Student: The target is a prophage protein from Pectobacterium: MSRQVYEIQCKVEEALHHVKKSKEILDMWLNLIPNDEAREGESIRVAIVMDQVIEAISCLKKAEDMGASKTGGTK

The starting nanobody, numbered sequentially, is: QVQLQESGGGLVQPGGSLRLSCAASGSDFSRLILGWYRQAPGKQREQVATIFRLGETNYADSVKGRFTISRDNAKNTVYLQMNSLKPEDTAVYYCNAISYSPDSPPELSWGQGTQVTVSS

Folding the sequences together gives this model.
Amino acid sequence: MSRQVYEIQCKVEEALHHVKKSKEILDMWLNLIPNDEAREGESIRVAIVMDQVIEAISCLKKAEDMGASKTGGTK
Amino acid sequence: QVQLQESGGGLVQPGGSLRLSCAASGSDFSRLILGWYRQAPGKQREQVATIFRLGETNYADSVKGRFTISRDNAKNTVYLQMNSLKPEDTAVYYCNAISYSPDSPPELSWGQGTQVTVSS
């Protein structure tokens, strides 16, 4: 039980790491797209994906907070 | 269909401040991705700032530290606080909104624009 919770928390931390890295790329991508009528669809798609990634990070942070403490003091 | 009404533009001296507002109607505001864009004469429209549903923000490098986007879901309004204004900030400023749901294609709506002029 408590080992199972610890292992779940480790996977949550791994997922958070990957999703946060993806958000960094989307953040840069959104800043680089020229915003004119020809590229409007690309900008919309990037913004929507980034919005979904932000939601996923929120959910994973909540799961991390629910899972209790870990040996070694990580978040 | 989202409708957007902008206000707060005007003439200001370099170093001054303005606050733009954009009131939205016709959709659940809390589900919108909101942004401010600008277009100077002879230039392509560029992103200034975006605010996502949970309040995360993204800024163009040229405005970081000077402009702040915010949203008030109770008032169905997105704001752009513009500080330390420079002549190169002169442009028509547009707000936009992206709405989407699993059951419909995404829609993009634009406001009519409000002029900001930074001049001595």

Tutor: Every structure and every effect on binding here is a computed prediction, not a measurement.

Student: Judge the nanobody variant F52→R/Y59→S: does binding drop?

Tutor: Yes, predicted binding drops sharply. Binder F52 rests against target A47, M50, D51 and I54, while binder Y59 only grazes target N31. The variant cannot be placed reliably. Arginine may suit that largely nonpolar patch poorly, but the two swaps are not separated.

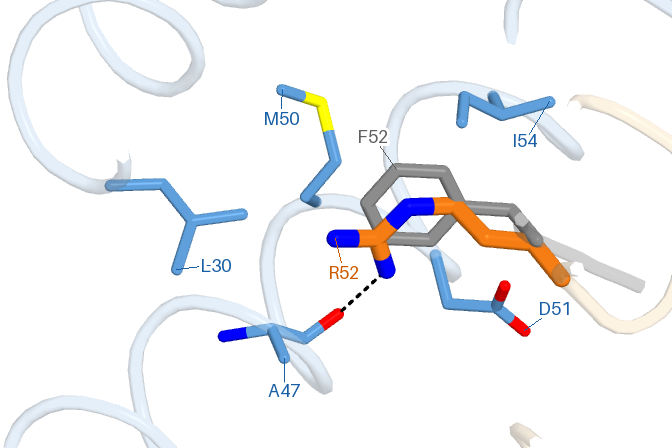
F52→R near target A47, M50 and I54, with the old side chain gray, the new one orange and target residues blue. Each close-up shows one of several predicted models, with close polar atoms joined by dashes; the text goes by what most predictions agree on, which may be fewer bonds.

Student: True or false: F52→N/R53→F strengthens binding.

Tutor: False; binding is predicted to be far weaker, with no dependable pose. The swaps remove both the ring at 52 and binder R53, which forms salt bridges with target D51 and E55. Either loss could matter.

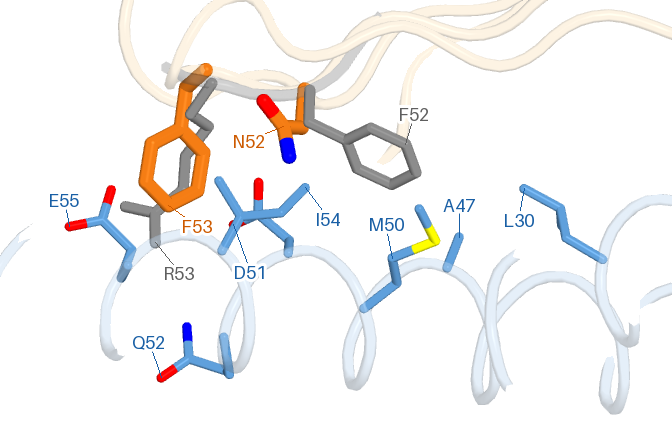
F52→N/R53→F laid onto the earlier pose, near target M50, D51, I54 and E55.

Student: If we swap in F52→Y/N58→R, does the binder hold on any differently?

Tutor: Yes, it is predicted to hold better, and this becomes the working design. Tyrosine keeps contact with target M50, D51 and I54. Binder N58, also in CDR2, hydrogen-bonds to target D27 and touches L30; arginine keeps L30, forms a salt bridge with D27, and hydrogen-bonds to its backbone and to N31. That richer network may explain the gain, though the swaps come together.

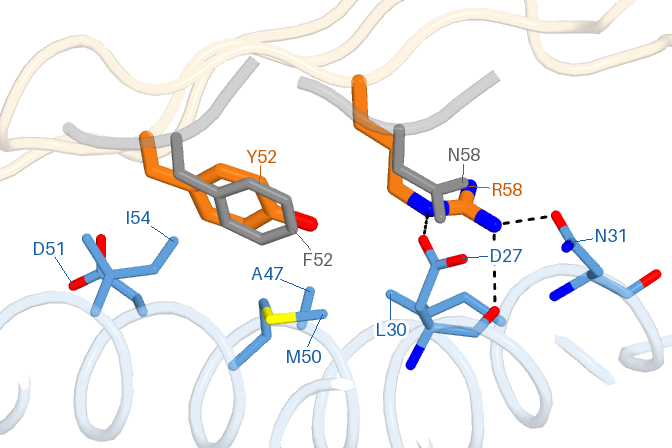
F52→Y/N58→R with target D27, L30, N31, M50 and I54.

Student: Judge L54→R: does binding drop?

Tutor: Yes, in the prediction it drops. Binder L54 lies against target I54 and E55. Arginine adds bonds to target E55 and S58, but approaches the positive K62, and binder R53 loses its bridge to E55. The two arginines may compete for one partner.

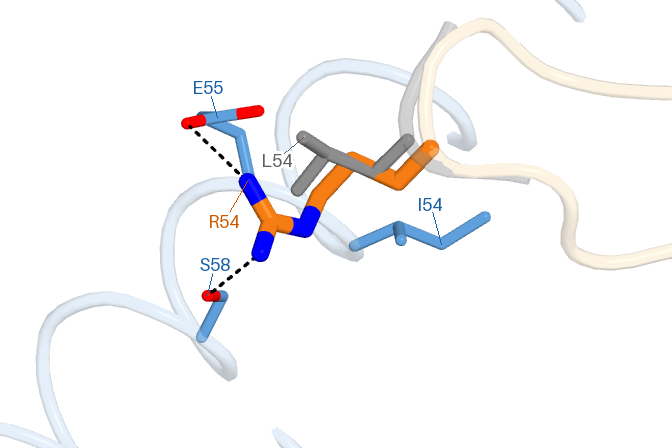
L54→R beside target I54, E55 and S58.

Student: True or false: R53→K strengthens binding.

Tutor: False; predicted binding is essentially unchanged. Lysine keeps the salt bridges to target D51 and E55, suggesting that positive charge is what counts. The working design retains R53.

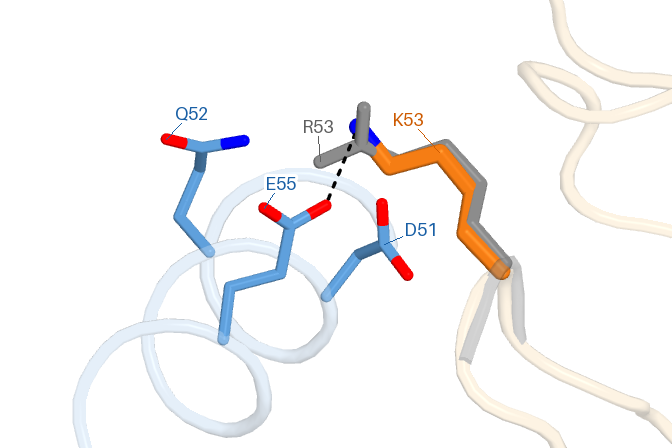
R53→K beside target D51, Q52 and E55.

Student: With Y52→M, does the binder hold on any differently?

Tutor: Not really; the modelled hold is similar, and Y52 stays. Methionine covers target M50, D51 and I54 as tyrosine does, and reaches A47, so a ring seems optional.

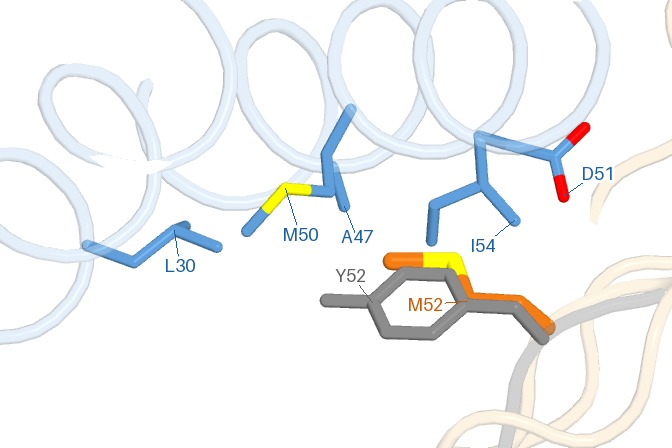
Y52→M among target A47, M50, D51 and I54.

Student: Judge Y52→D: does binding drop?

Tutor: Yes, predicted binding falls steeply, and no trustworthy pose emerges. Aspartate would put a short, negative side chain by target M50 and I54 and the equally negative D51, probably losing packing and adding repulsion.

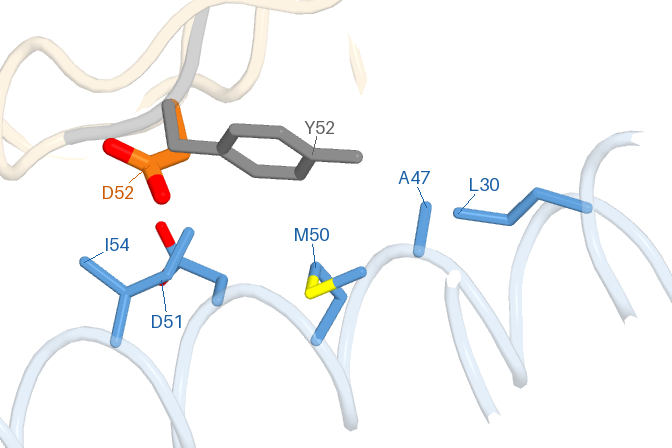
Y52→D laid onto the earlier pose, near target M50, D51 and I54.

Student: True or false: E56→I strengthens binding.

Tutor: False; computed binding weakens. Both side chains touch target I54, but only glutamate pairs with target K23. Losing that salt bridge is the likely cost.

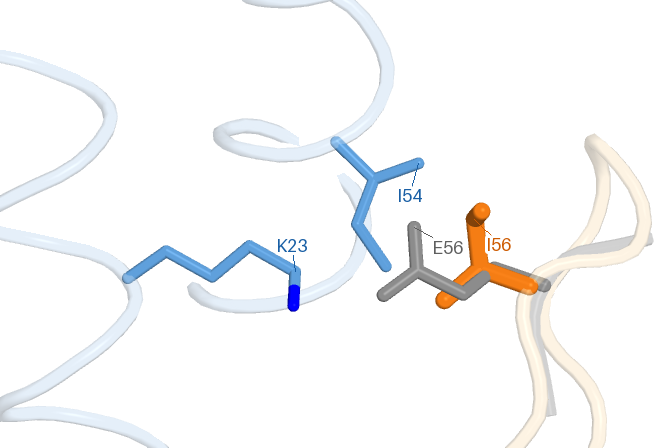
E56→I beside target K23 and I54.

Student: If we swap in R53→K/L54→F, does the hold change?

Tutor: Yes, it is predicted to loosen. Lysine keeps both salt bridges, and phenylalanine touches target S58 as well as I54 and E55. Since R53→K alone is neutral, suspicion falls on the bulkier ring, although its contacts show no clear fault.

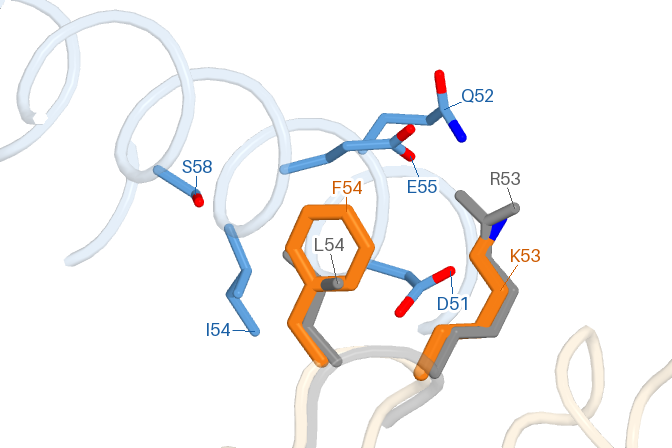
R53→K/L54→F with target D51, I54, E55 and S58.

Student: Judge Y52→S/Y100→F: does binding drop?

Tutor: Yes, it is expected to drop. Serine hardly reaches target D51 and I54, where tyrosine sits snugly. Binder F100 keeps contact with target I48 but loses Y100's hydrogen bond to target Q52. Lost packing at binder position 52 is a plausible cause, though it is not isolated.

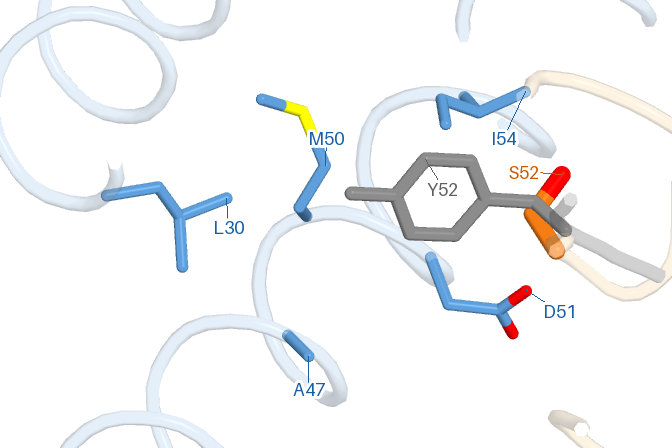
Y52→S near target M50, D51 and I54.

Student: True or false: R53→F/L108→R strengthens binding.

Tutor: False; predicted binding gets much weaker. Phenylalanine still touches target D51 and E55 but cannot pair with their charges. Binder R108 keeps leucine's contacts with target E40 and I44, adding a salt bridge to E40 and a hydrogen bond to S43. These may fail to repay the loss at 53, or R108 may carry its own cost.

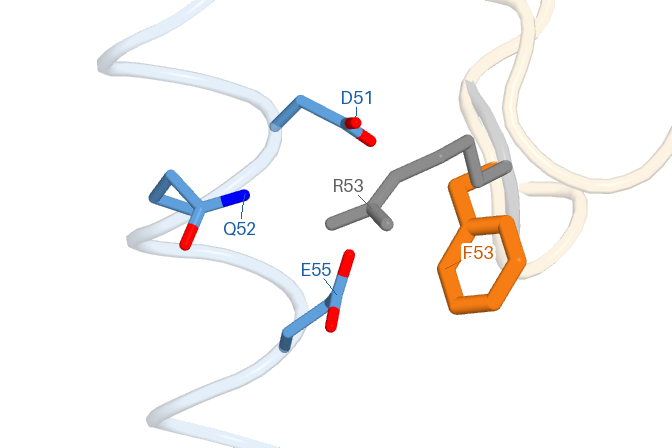
R53→F beside target D51, Q52 and E55.

Student: With R58→T, does the binder hold on any differently?

Tutor: Yes, it loses hold in the prediction. Threonine only brushes target D27, giving up arginine's salt bridge there and its contacts with L30 and N31. Reach and charge both seem useful.

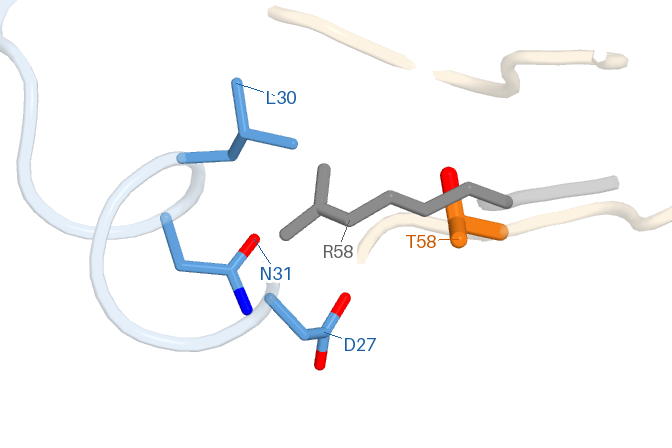
R58→T near target D27, L30 and N31.

Student: Judge Y52→R/E56→G: does binding drop?

Tutor: Yes, predicted binding plunges, and the pose is uncertain. Arginine again brings a charge to the patch around target M50 and I54, while glycine has no side chain to pair with target K23. Both swaps could contribute.

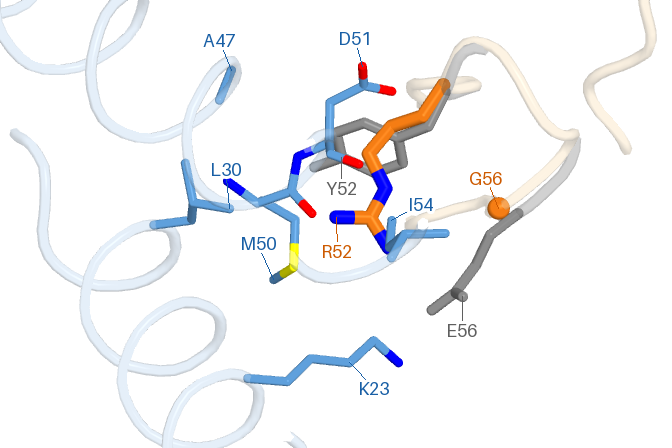
Y52→R/E56→G laid onto the earlier pose, near target K23, M50, D51 and I54.

Student: True or false: Y100→L strengthens binding.

Tutor: True, predicted binding improves, and L100 joins the working design. The CDR3 tyrosine leans on target I48 and hydrogen-bonds to Q52, whereas leucine only skims them and D51. Elsewhere, binder Y37 gains contact with target E40 as binder L108 loses it, and binder Q44 engages target E37. The binder may settle differently; leucine's own contacts do not explain the gain.

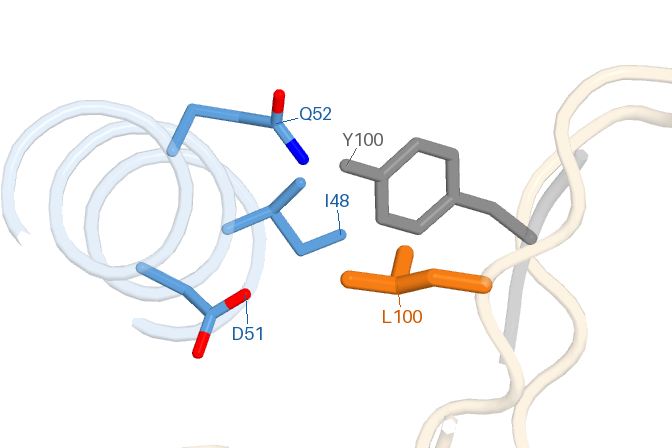
Y100→L with the old binder laid onto the new pose, near target I48, D51 and Q52.

Student: If we swap in I33→V/E56→F, does the hold change?

Tutor: Yes, the modelled hold is far weaker. Binder I33, in CDR1, rests on target I48 and D51, and the shorter valine keeps only D51. Phenylalanine still touches target I54 but forfeits the salt bridge to K23. Either loss may hurt, and their shares are unknown.

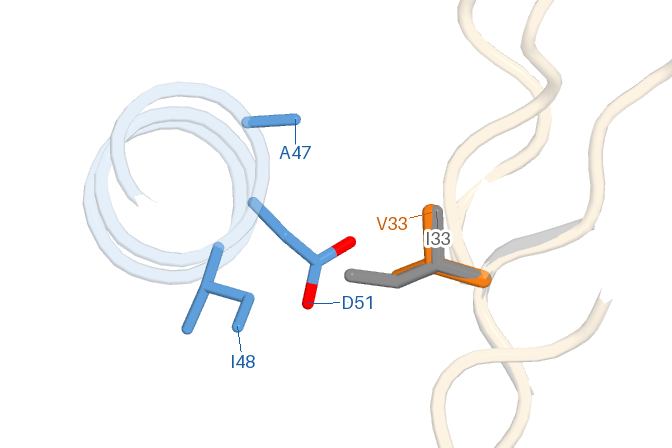
I33→V beside target A47, I48 and D51.

Student: Judge E56→I again, now with L100 in place: does binding drop?

Tutor: Yes, predicted binding drops here too. Contact with target I54 survives and the bridge to K23 goes, reinforcing the idea that nonpolar contact cannot replace this charge pair.

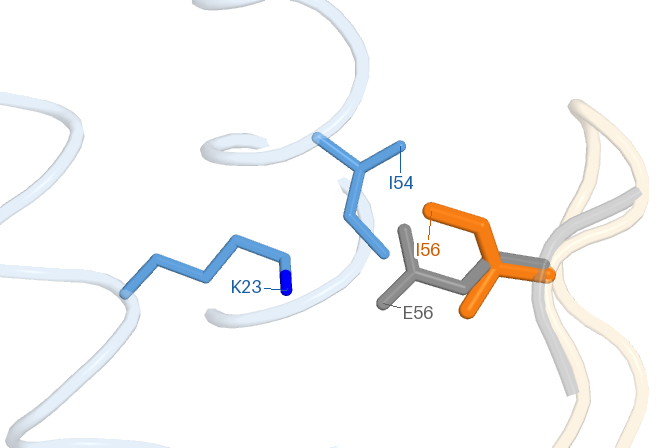
E56→I next to target K23 and I54.

Student: True or false: Y52→F strengthens binding.

Tutor: False; computed binding holds steady, and Y52 stays. Both rings now cover target A47, M50, D51 and I54. The hydroxyl seems dispensable, which points to N58→R as the likelier source of the gain from F52→Y/N58→R.

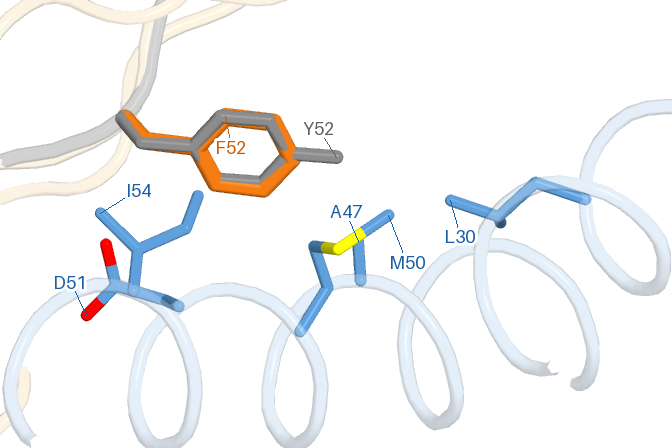
Y52→F among target A47, M50, D51 and I54.

Student: With Y52→L/L54→E, does the binder hold on any differently?

Tutor: Yes, it is predicted to hold far less well. Leucine at 52 keeps target M50 and D51 but loses A47 and I54. Glutamate at 54 still touches target I54, but sets a negative charge beside target E55, and binder R53 loses its bridge to that residue. Thinner packing and repulsion may both contribute.

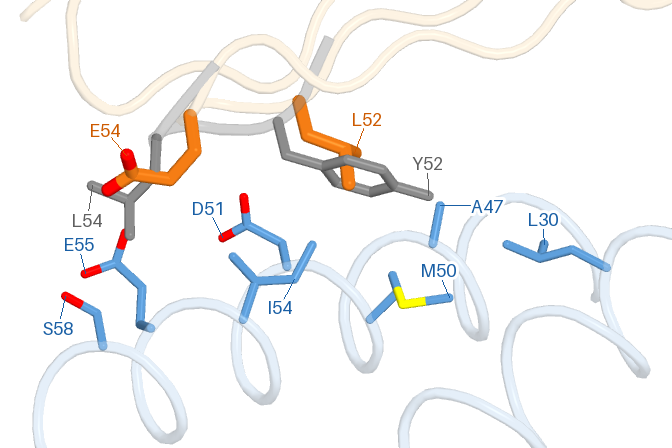
Y52→L/L54→E with target A47, M50, D51, I54 and E55.

Student: Which design comes out best?

Tutor: The working design carrying F52→Y/N58→R/Y100→L, which has a confident modelled interface and is predicted to bind far better than the start: QVQLQESGGGLVQPGGSLRLSCAASGSDFSRLILGWYRQAPGKQREQVATIYRLGETRYADSVKGRFTISRDNAKNTVYLQMNSLKPEDTAVYYCNAISLSPDSPPELSWGQGTQVTVSS

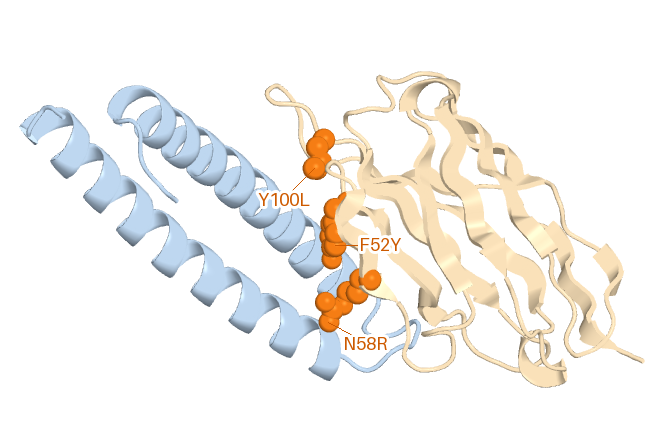
The final complex, with the target pale blue, the binder pale orange and the side chains from F52→Y/N58→R/Y100→L as orange spheres.

Student: What does this target want from a binder?

Tutor: The predictions favor a CDR2 that combines a nonpolar center with matched charges around it. Binder position 52 does best with tyrosine, phenylalanine or methionine against the helical patch of target A47, M50 and I54. Around it, they favor arginine or lysine at 53 for target D51 and E55, leucine at 54, glutamate at 56 for target K23, and arginine at 58 for target D27 and N31.

Beyond CDR2, leucine is preferred to tyrosine at 100. Binder I33, I98, P106 and L108 cover target I44 and I48, while framework residues meet target N35, E37 and E40, though none of these binder residues is swapped alone.

The predictions argue against aspartate at 52, arginine at 54, isoleucine at 56 and threonine at 58. Less certainly, since the evidence comes from paired swaps, they also disfavor arginine or smaller side chains at 52, losing the charge at 53, an acid or ring at 54, and shortening I33.